User: The target is a DUF4265 domain-containing protein from Streptomyces.

Target sequence: MESQQGATADEVVAVTPVDDGHYLVRLSPGFCRGIAAGDVIAYDERNKSARVVERGGNIAVQVFHARVPADVIESFKGNAATIGGRVDGELESLVVLTFPVRVGFPSIESLLATLPEDGVEWEYGNVFDEQGEPLTWWKDIA

Starting minibinder: PPGGPSVRIRLDFPPEVDEEFVRIFQQILDKLAAGPRGLTPEQERALKEFHAWKRKNDPQYRRRR

Backbone model:
């Protein structure tokens, strides 16, 4: 029986209740996809699932960085801050960044390119759907 | 209260993923929620394996490469 259903884990996401069943996301999550800080989500407590009902105008970036020297990561976080980003979550080998969409994808990607290619994986948290297609919500905000 | 309200959002793993791996991954998620922390070597290996799996199996990864 258990061979049909995979195991699950829960990510704790910081929010502020804003209406019945609706929450403002305060910090971009490190692993959940499709949401970022500033988004308003409709939360289904039974399924532990969320649907974005209003975009907050932020881009989430999840950076895994194995074996990158600590001073390189600290410099990177400082550089992220200088272009308008902030750190929303952090582990020894993971940093979660939130950028207002106004910063722009080219600036975000130029910053990310300063990290070593070896040992670094990064991805947008809220730019692509499950099929890898762009979500395009930022075109309505610009 | 400090830390404020939160919700728990489920991450589903494929059936072939070892339950012990998912249990270790839950520890990683709990550490992320608690604030900046170091990972144990076992947790670090699990996080690397997760990202390697995503590189092979997650359609979103092909968009950036």
């Amino acid at each position: 029986m258990e061979s049909q259903q995979g195991a699950t884990a829960d990510e704790v996401v910081a929010v502020t209740p804003v209406d019945d069943g609706h929450y403002l996301v305060r910090l971009s999550p490190g692993f959940c996809r499709g949401i970022a800080a500033g988004d308003v989500i409709a939360y289904d407590e039974r399924n532990k699932s969320a649907r974005v009902v209003e975009r907050g105008g932020n881009i989430a970036v999840q950076v895994f960085h194995a074996r990158v020297p600590a001073d390189v990561i600290e410099s990177f976080k400082g550089n992220a801050a200088t272009i308008g980003g902030r750190v929303d979550g952090e582990l020894e080998s993971l940093v979660v960044l939130t950028f207002p969409v106004r910063v722009g994808f080219p600036s975000i990607e130029s910053l990310l390119a300063t990290l070593p290619e070896d040992g670094v994986e990064w991805e947008y948290g809220n730019v692509f759907d499950e099929q890898g297609e762009p979500l395009t919500w930022w075109k309505d905000i610009a | 209260p400090p830390g404020g309200p939160s919700v728990r959002i489920r991450l589903d793993f494929p059936p072939e993923v070892d339950e012990e791996f998912v249990r270790i991954f839950q520890q990683i998620l709990d550490k992320l929620a608690a604030g900046p922390r170091g990972l144990t070597p076992e947790q670090e290996r699990a996080l690397k394996e997760f990202h390697a799996w995503k590189r092979k199996n997650d359609p979103q990864y092909r968009r950036r490469r």

All structures and effects of swaps here are computed predictions, not measurements.

What do binder swaps S6->I, R8->I and K48->N do? S6 grazes the target, R8 salt-bridges target D10, and K48 contacts target F64 and A66.

Reply: They are predicted to be neutral, so the parent sequence stays. Both isoleucines rest on target V12, perhaps offsetting the lost salt bridge and N48's reduced contact.

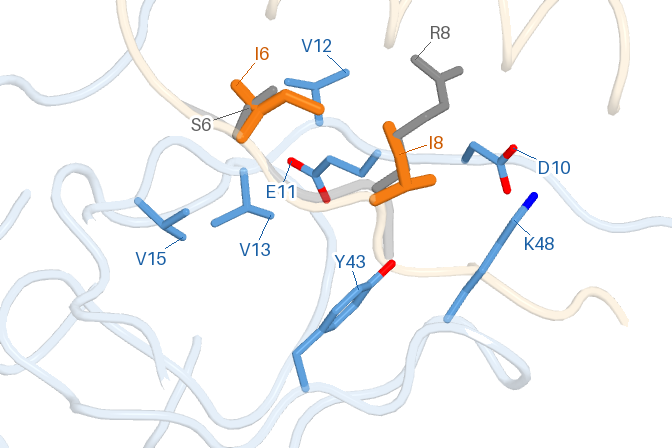
R8->I and S6->I near target D10 and V12, with old side chains gray, new ones orange and target residues blue. Dashes in these pictures mark polar contacts in a single prediction; the discussion ignores those that don't recur across predictions.

User: What about R8->N with R37->I? R37 shares a backbone hydrogen bond with target E92.

Reply: The pair is predicted to be tolerated. That bond and the salt bridge to target D10 disappear, suggesting neither is essential.

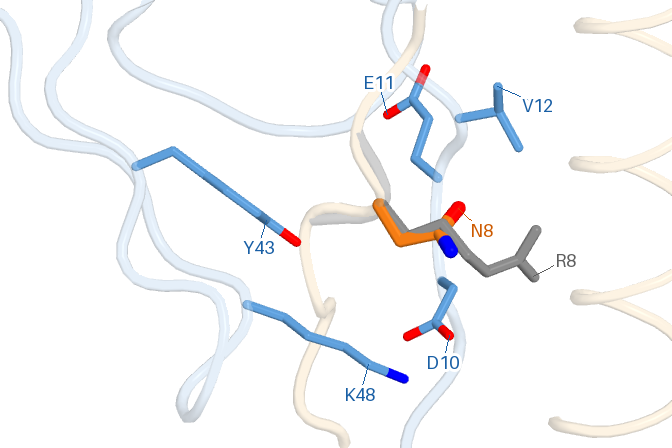
R8->N near target D10 and Y43.

User: And R8->Y with R37->K, at those same contacts?

Reply: Predicted binding is about unchanged. Y8 keeps a backbone hydrogen bond to target Y43, which may explain this position's tolerance.

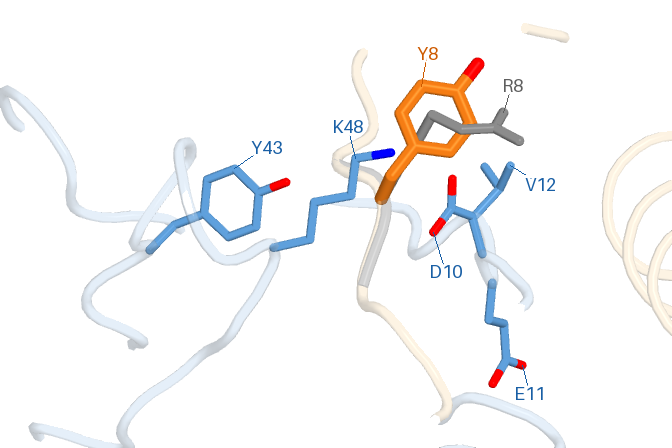
R8->Y near target D10, V12 and Y43.

User: How about G3->L, K31->L and R55->S? G3 lacks a steady partner, K31 grazes target L91, and R55 salt-bridges target E121.

Reply: This mutant is predicted to be neutral. The bridge goes, while L3's backbone bonds to target R26, possibly compensating.

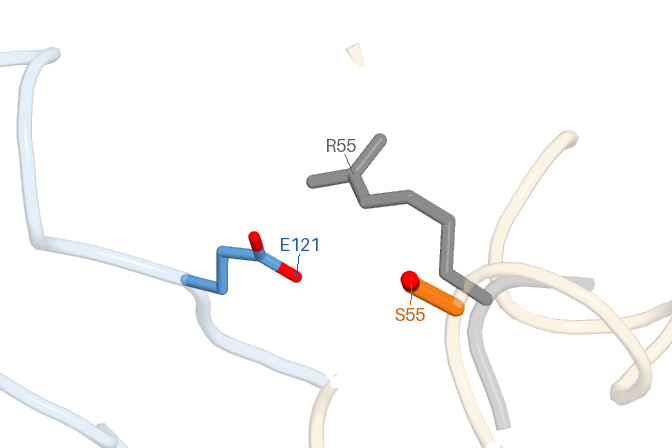
R55->S near target E121.

User: What of S6->A, E44->Q and Q60->R? Besides S6's slight contact, E44 hydrogen-bonds to target S93, and Q60 to target R33 and D129.

Reply: These are predicted to be tolerated. Q44 keeps its bond. R60 trades hydrogen bonds for added packing against target R33 and E130, while binder D58 loses its salt bridge to R33, so the effects may cancel.

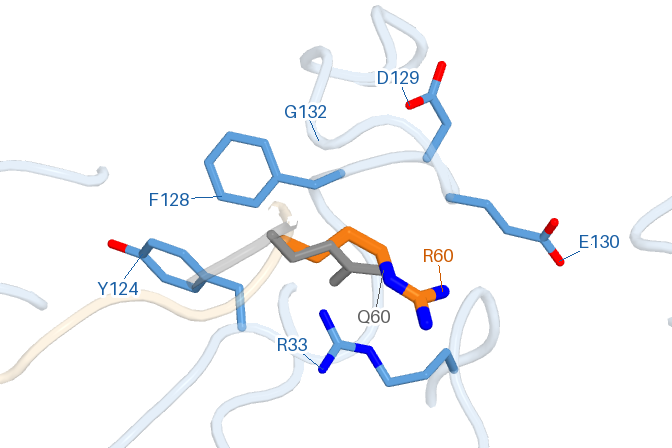
Q60->R near target R33, F128 and E130.

User: And L29->F, G35->Y and R37->F? L29 lies against target E11 and F31, G35 skims target E90, and R37 bonds to target E92.

Reply: Together they are predicted to diminish binding. F29 also reaches target A9 and D10, but F37 and binder Q60 lose hydrogen bonds. The added rings may shift the fit.

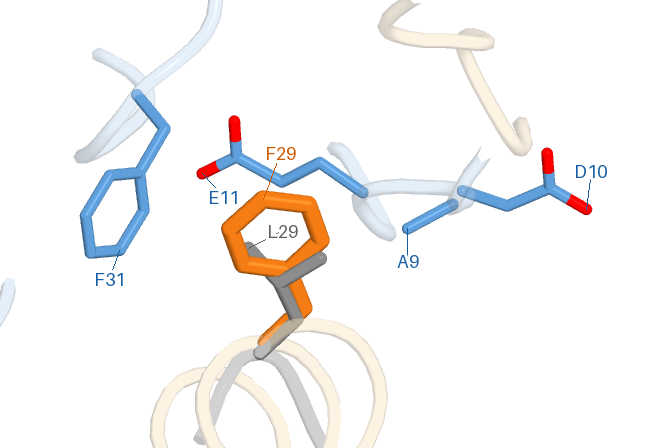
L29->F near target E11 and F31.

User: What about R37->S, G38->L and Q60->R? R37 and G38 adjoin target E92, and Q60 contacts target R33, F128 and D129.

Reply: This mutant is predicted to boost binding and becomes the parent sequence. S37 and L38 make little contact. R60 reaches acidic target E130, this time with binder D58's salt bridge intact. That may help, but Q60->R also appears in a neutral mutant, so it cannot take sole credit.

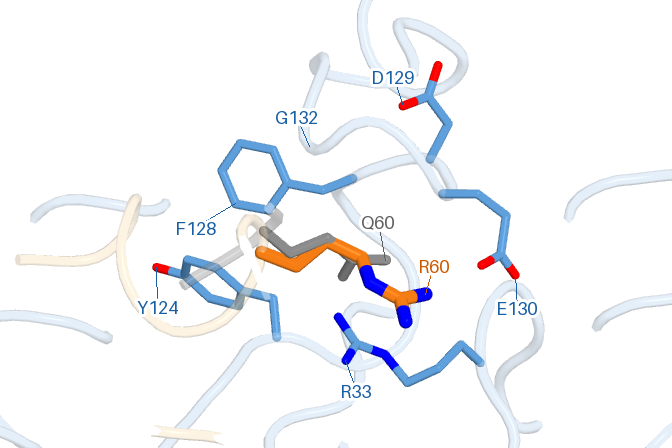
Q60->R near target R33, D129 and E130.

User: How do S6->D, F13->V and L47->Y fare? S6 skims the target strand, F13 pairs backbones with target A7, and L47 contacts target F31 and F64.

Reply: They are predicted to be damaging. V13 loses the pairing, and Y47 adds a bond to target S93. A frayed strand end or a crowded hydrophobic patch could be responsible.

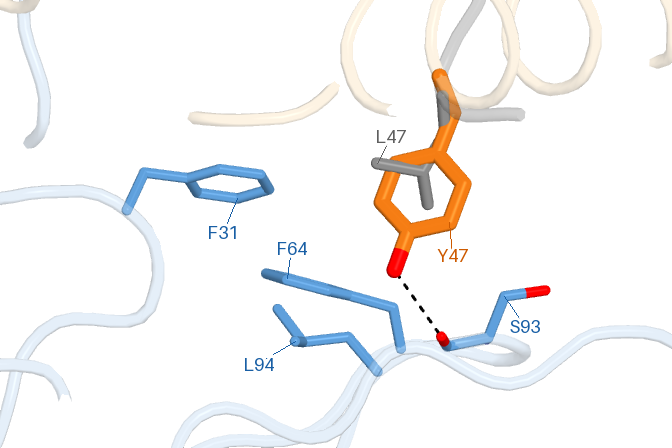
L47->Y near target F31, F64 and S93.

User: And L29->Y, S37->M and R60->K? On the target, L29 touches A9, E11 and F31, S37 grazes L91 and E92, and R60 meets R33 and F128 through E130.

Reply: The combination is predicted to be strongly deleterious. K60 loses target D129 and E130, while binder F25 and F50 leave target F31. Y29 keeps its partners, but its bulk may displace those neighbors.

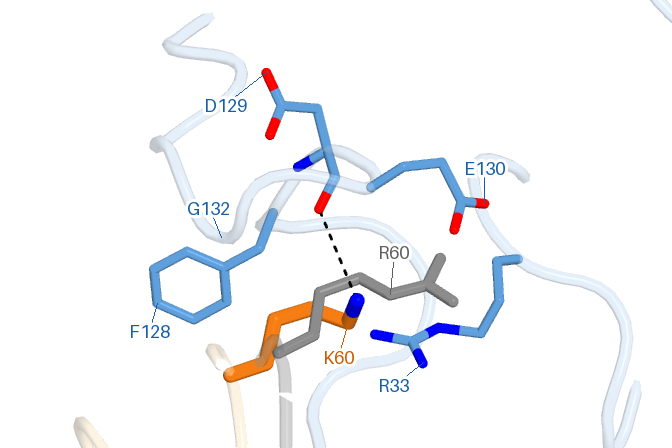
R60->K near target R33, F128 and E130.

User: What about P5->W, R8->Y and L11->E? P5 rests on target V15 and P17, R8 on target D10 and V12, and L11 on target F31 and C32.

Reply: Binding is predicted to diminish. W5 loses a bond to target R26, and binder E11 keeps its backbone pairing but loses its packing. Since R8->Y is tolerated in an earlier mutant, charge at a hydrophobic site is a likelier cause.

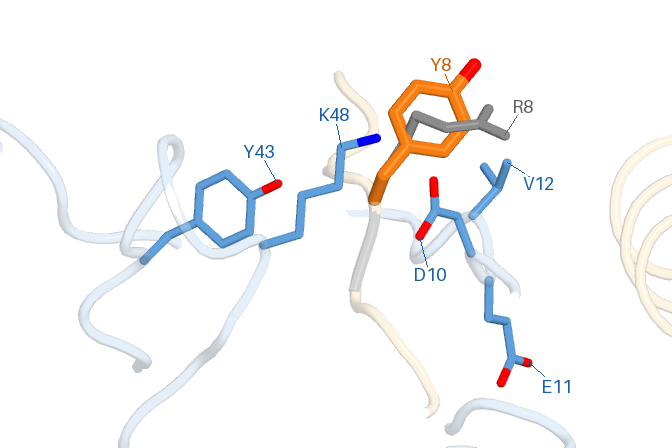
R8->Y near target D10, V12 and K48.

User: And F25->M, L32->P and Y61->F? F25 and L32 touch target F31, L32 also covers target G89 through L91 and L94, and Y61 hydrogen-bonds to target E121.

Reply: These swaps are predicted to be deleterious. M25 and P32 give up most of that packing, and F61 lacks the bonding hydroxyl. Proline may also distort the helix.

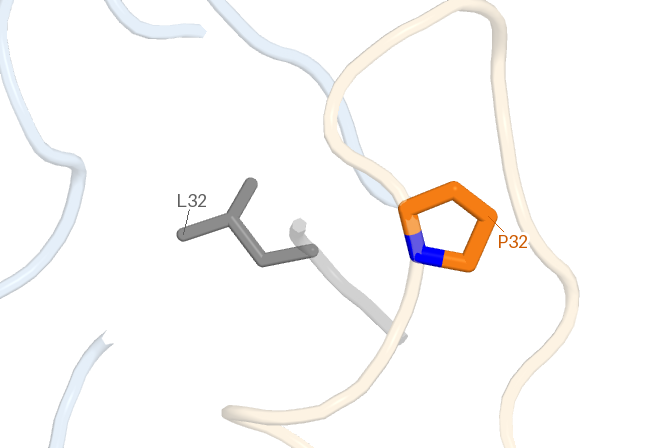
L32->P, with the old binder overlaid on the new pose.

User: What do R10->F, Y61->W and R64->T do? R10 pairs backbones with target K48, while Y61 and R64 lie along target E121 through E123.

Reply: They are predicted to be neutral. F10 retains the pairing, and W61 and T64 cover much the same stretch, which probably suffices.

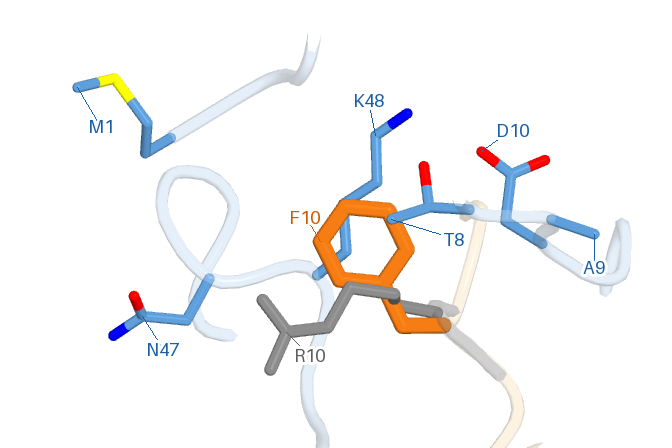
R10->F near target T8, N47 and K48.

User: How about S6->G, S37->R and F50->L? Both serines touch the target lightly, and F50 sits against target F31.

Reply: This mutant is predicted to be damaging. All three positions keep similar contacts, though binder P5 loses packing against target V15. Glycine may loosen the strand, or leucine may cover F31 less well.

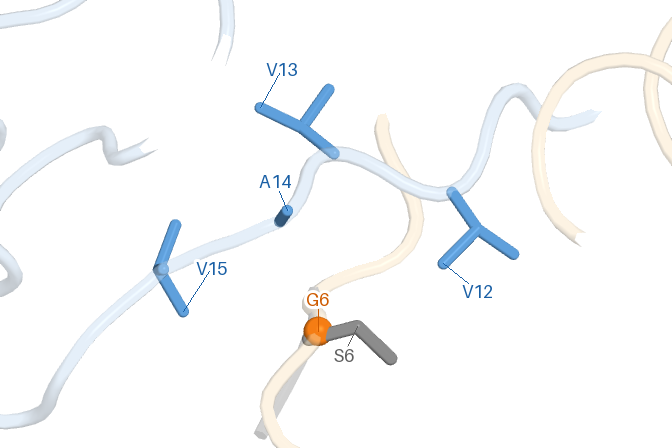
S6->G near target V12 through V15.

User: And R10->H with F13->M? These pair backbones with target K48 and A7, respectively.

Reply: The swaps are predicted to be tolerated. H10 keeps its pairing, while M13 trades target A7 for packing against A9. Losing the A7 bond alone therefore seems insufficient to explain the F13->V mutant.

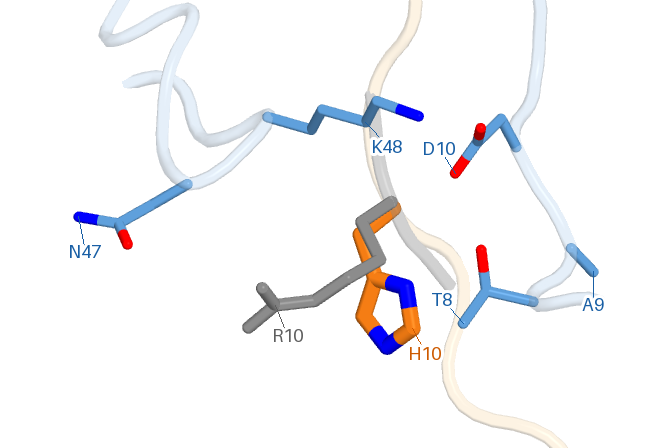
R10->H near target T8 and K48.

User: What of R8->K, R63->L and R64->E? R8 and R63 salt-bridge target D10 and E133, respectively, and R64 contacts target W122 and E123.

Reply: The predicted effect is neutral. Both bridges vanish, and L63 and E64 have no lasting contact, suggesting the tail contributes little.

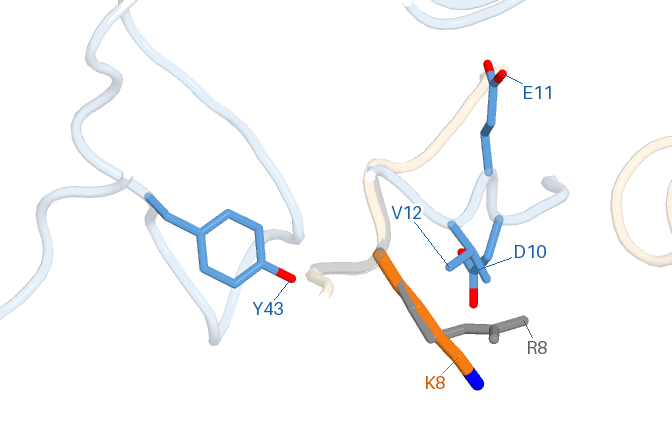
R8->K near target D10 and V12.

User: And A33->V with G35->L? A33 rests on target V12, and G35 skims target E90.

Reply: The pair is predicted to diminish binding. V33 still meets V12, L35 has no steady partner, and binder V22 loses target A9. These contacts explain little, though small residues may fit this helix end and loop better.

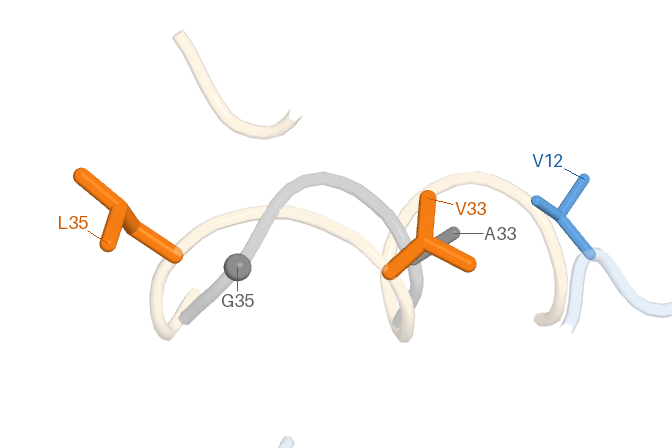
A33->V and G35->L with target V12.

User: What about P59->R and R65->K? P59 touches target Q131, and R65 salt-bridges target E121.

Reply: This mutant is predicted to be tolerated. Both contacts disappear, so they are probably peripheral.

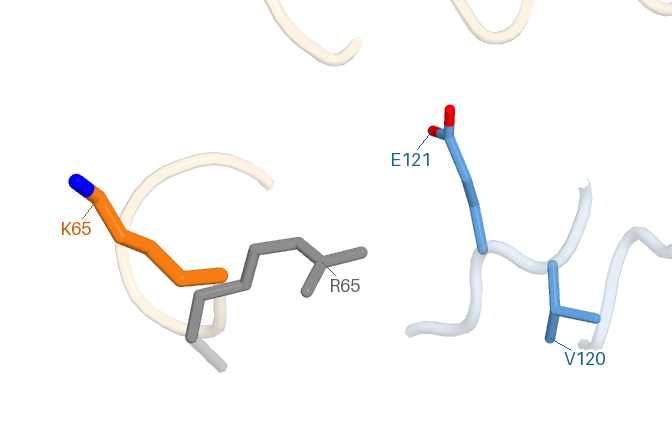
R65->K near target V120 and E121.

User: And V17->F with P36->R? V17 has no steady target contact, and P36 grazes target E90.

Reply: The pair is predicted to be advantageous and joins the parent sequence. F17 stays clear of the target and R36 only brushes target L91, but binder S37 now packs against L91 and pairs backbones with target E92. Removing proline may let the loop settle, though neither swap is tested alone.

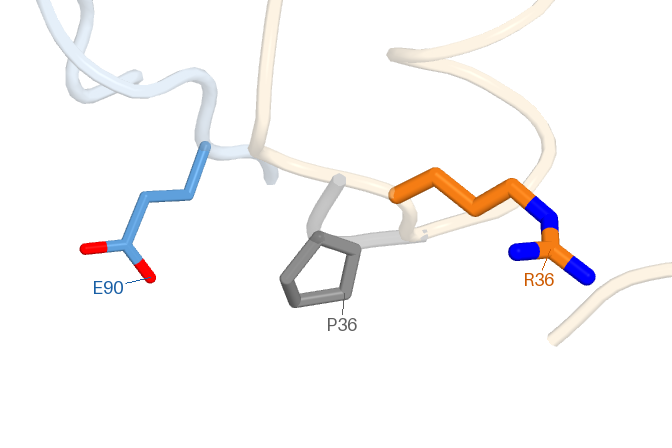
P36->R near target E90.

User: Which design comes out best, and what does this target want?

Reply: The best carries V17->F, P36->R, R37->S, G38->L and Q60->R. It has a confidently modelled interface and is predicted to bind far better than the start.

Final sequence: PPGGPSVRIRLDFPPEFDEEFVRIFQQILDKLAAGRSLLTPEQERALKEFHAWKRKNDPRYRRRR

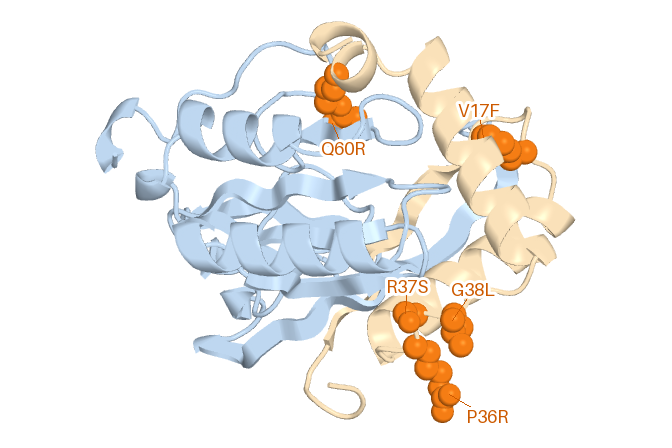
The final complex, with target pale blue, binder pale orange and changed side chains as orange spheres.

The predictions favor a binder strand that pairs backbones with target A7 through V15, with hydrophobic side chains at binder V7, I9 and L11. They also favor surrounding target F31 with binder L11, F25, L29, L32, L47 and F50. Further out, they favor a loop that brings S37 against target L91 and E92, and arginine at binder position 60 beside target F128 through E130, with the salt bridge from D58 to target R33 preserved.

Binder positions 8 and 10 and the tail accept varied side chains. Although the evidence comes from combined swaps, the predictions argue against charge at binder position 11, aromatic rings at 29, proline at 32, glycine at 6 and added bulk at 33, 35 or 47.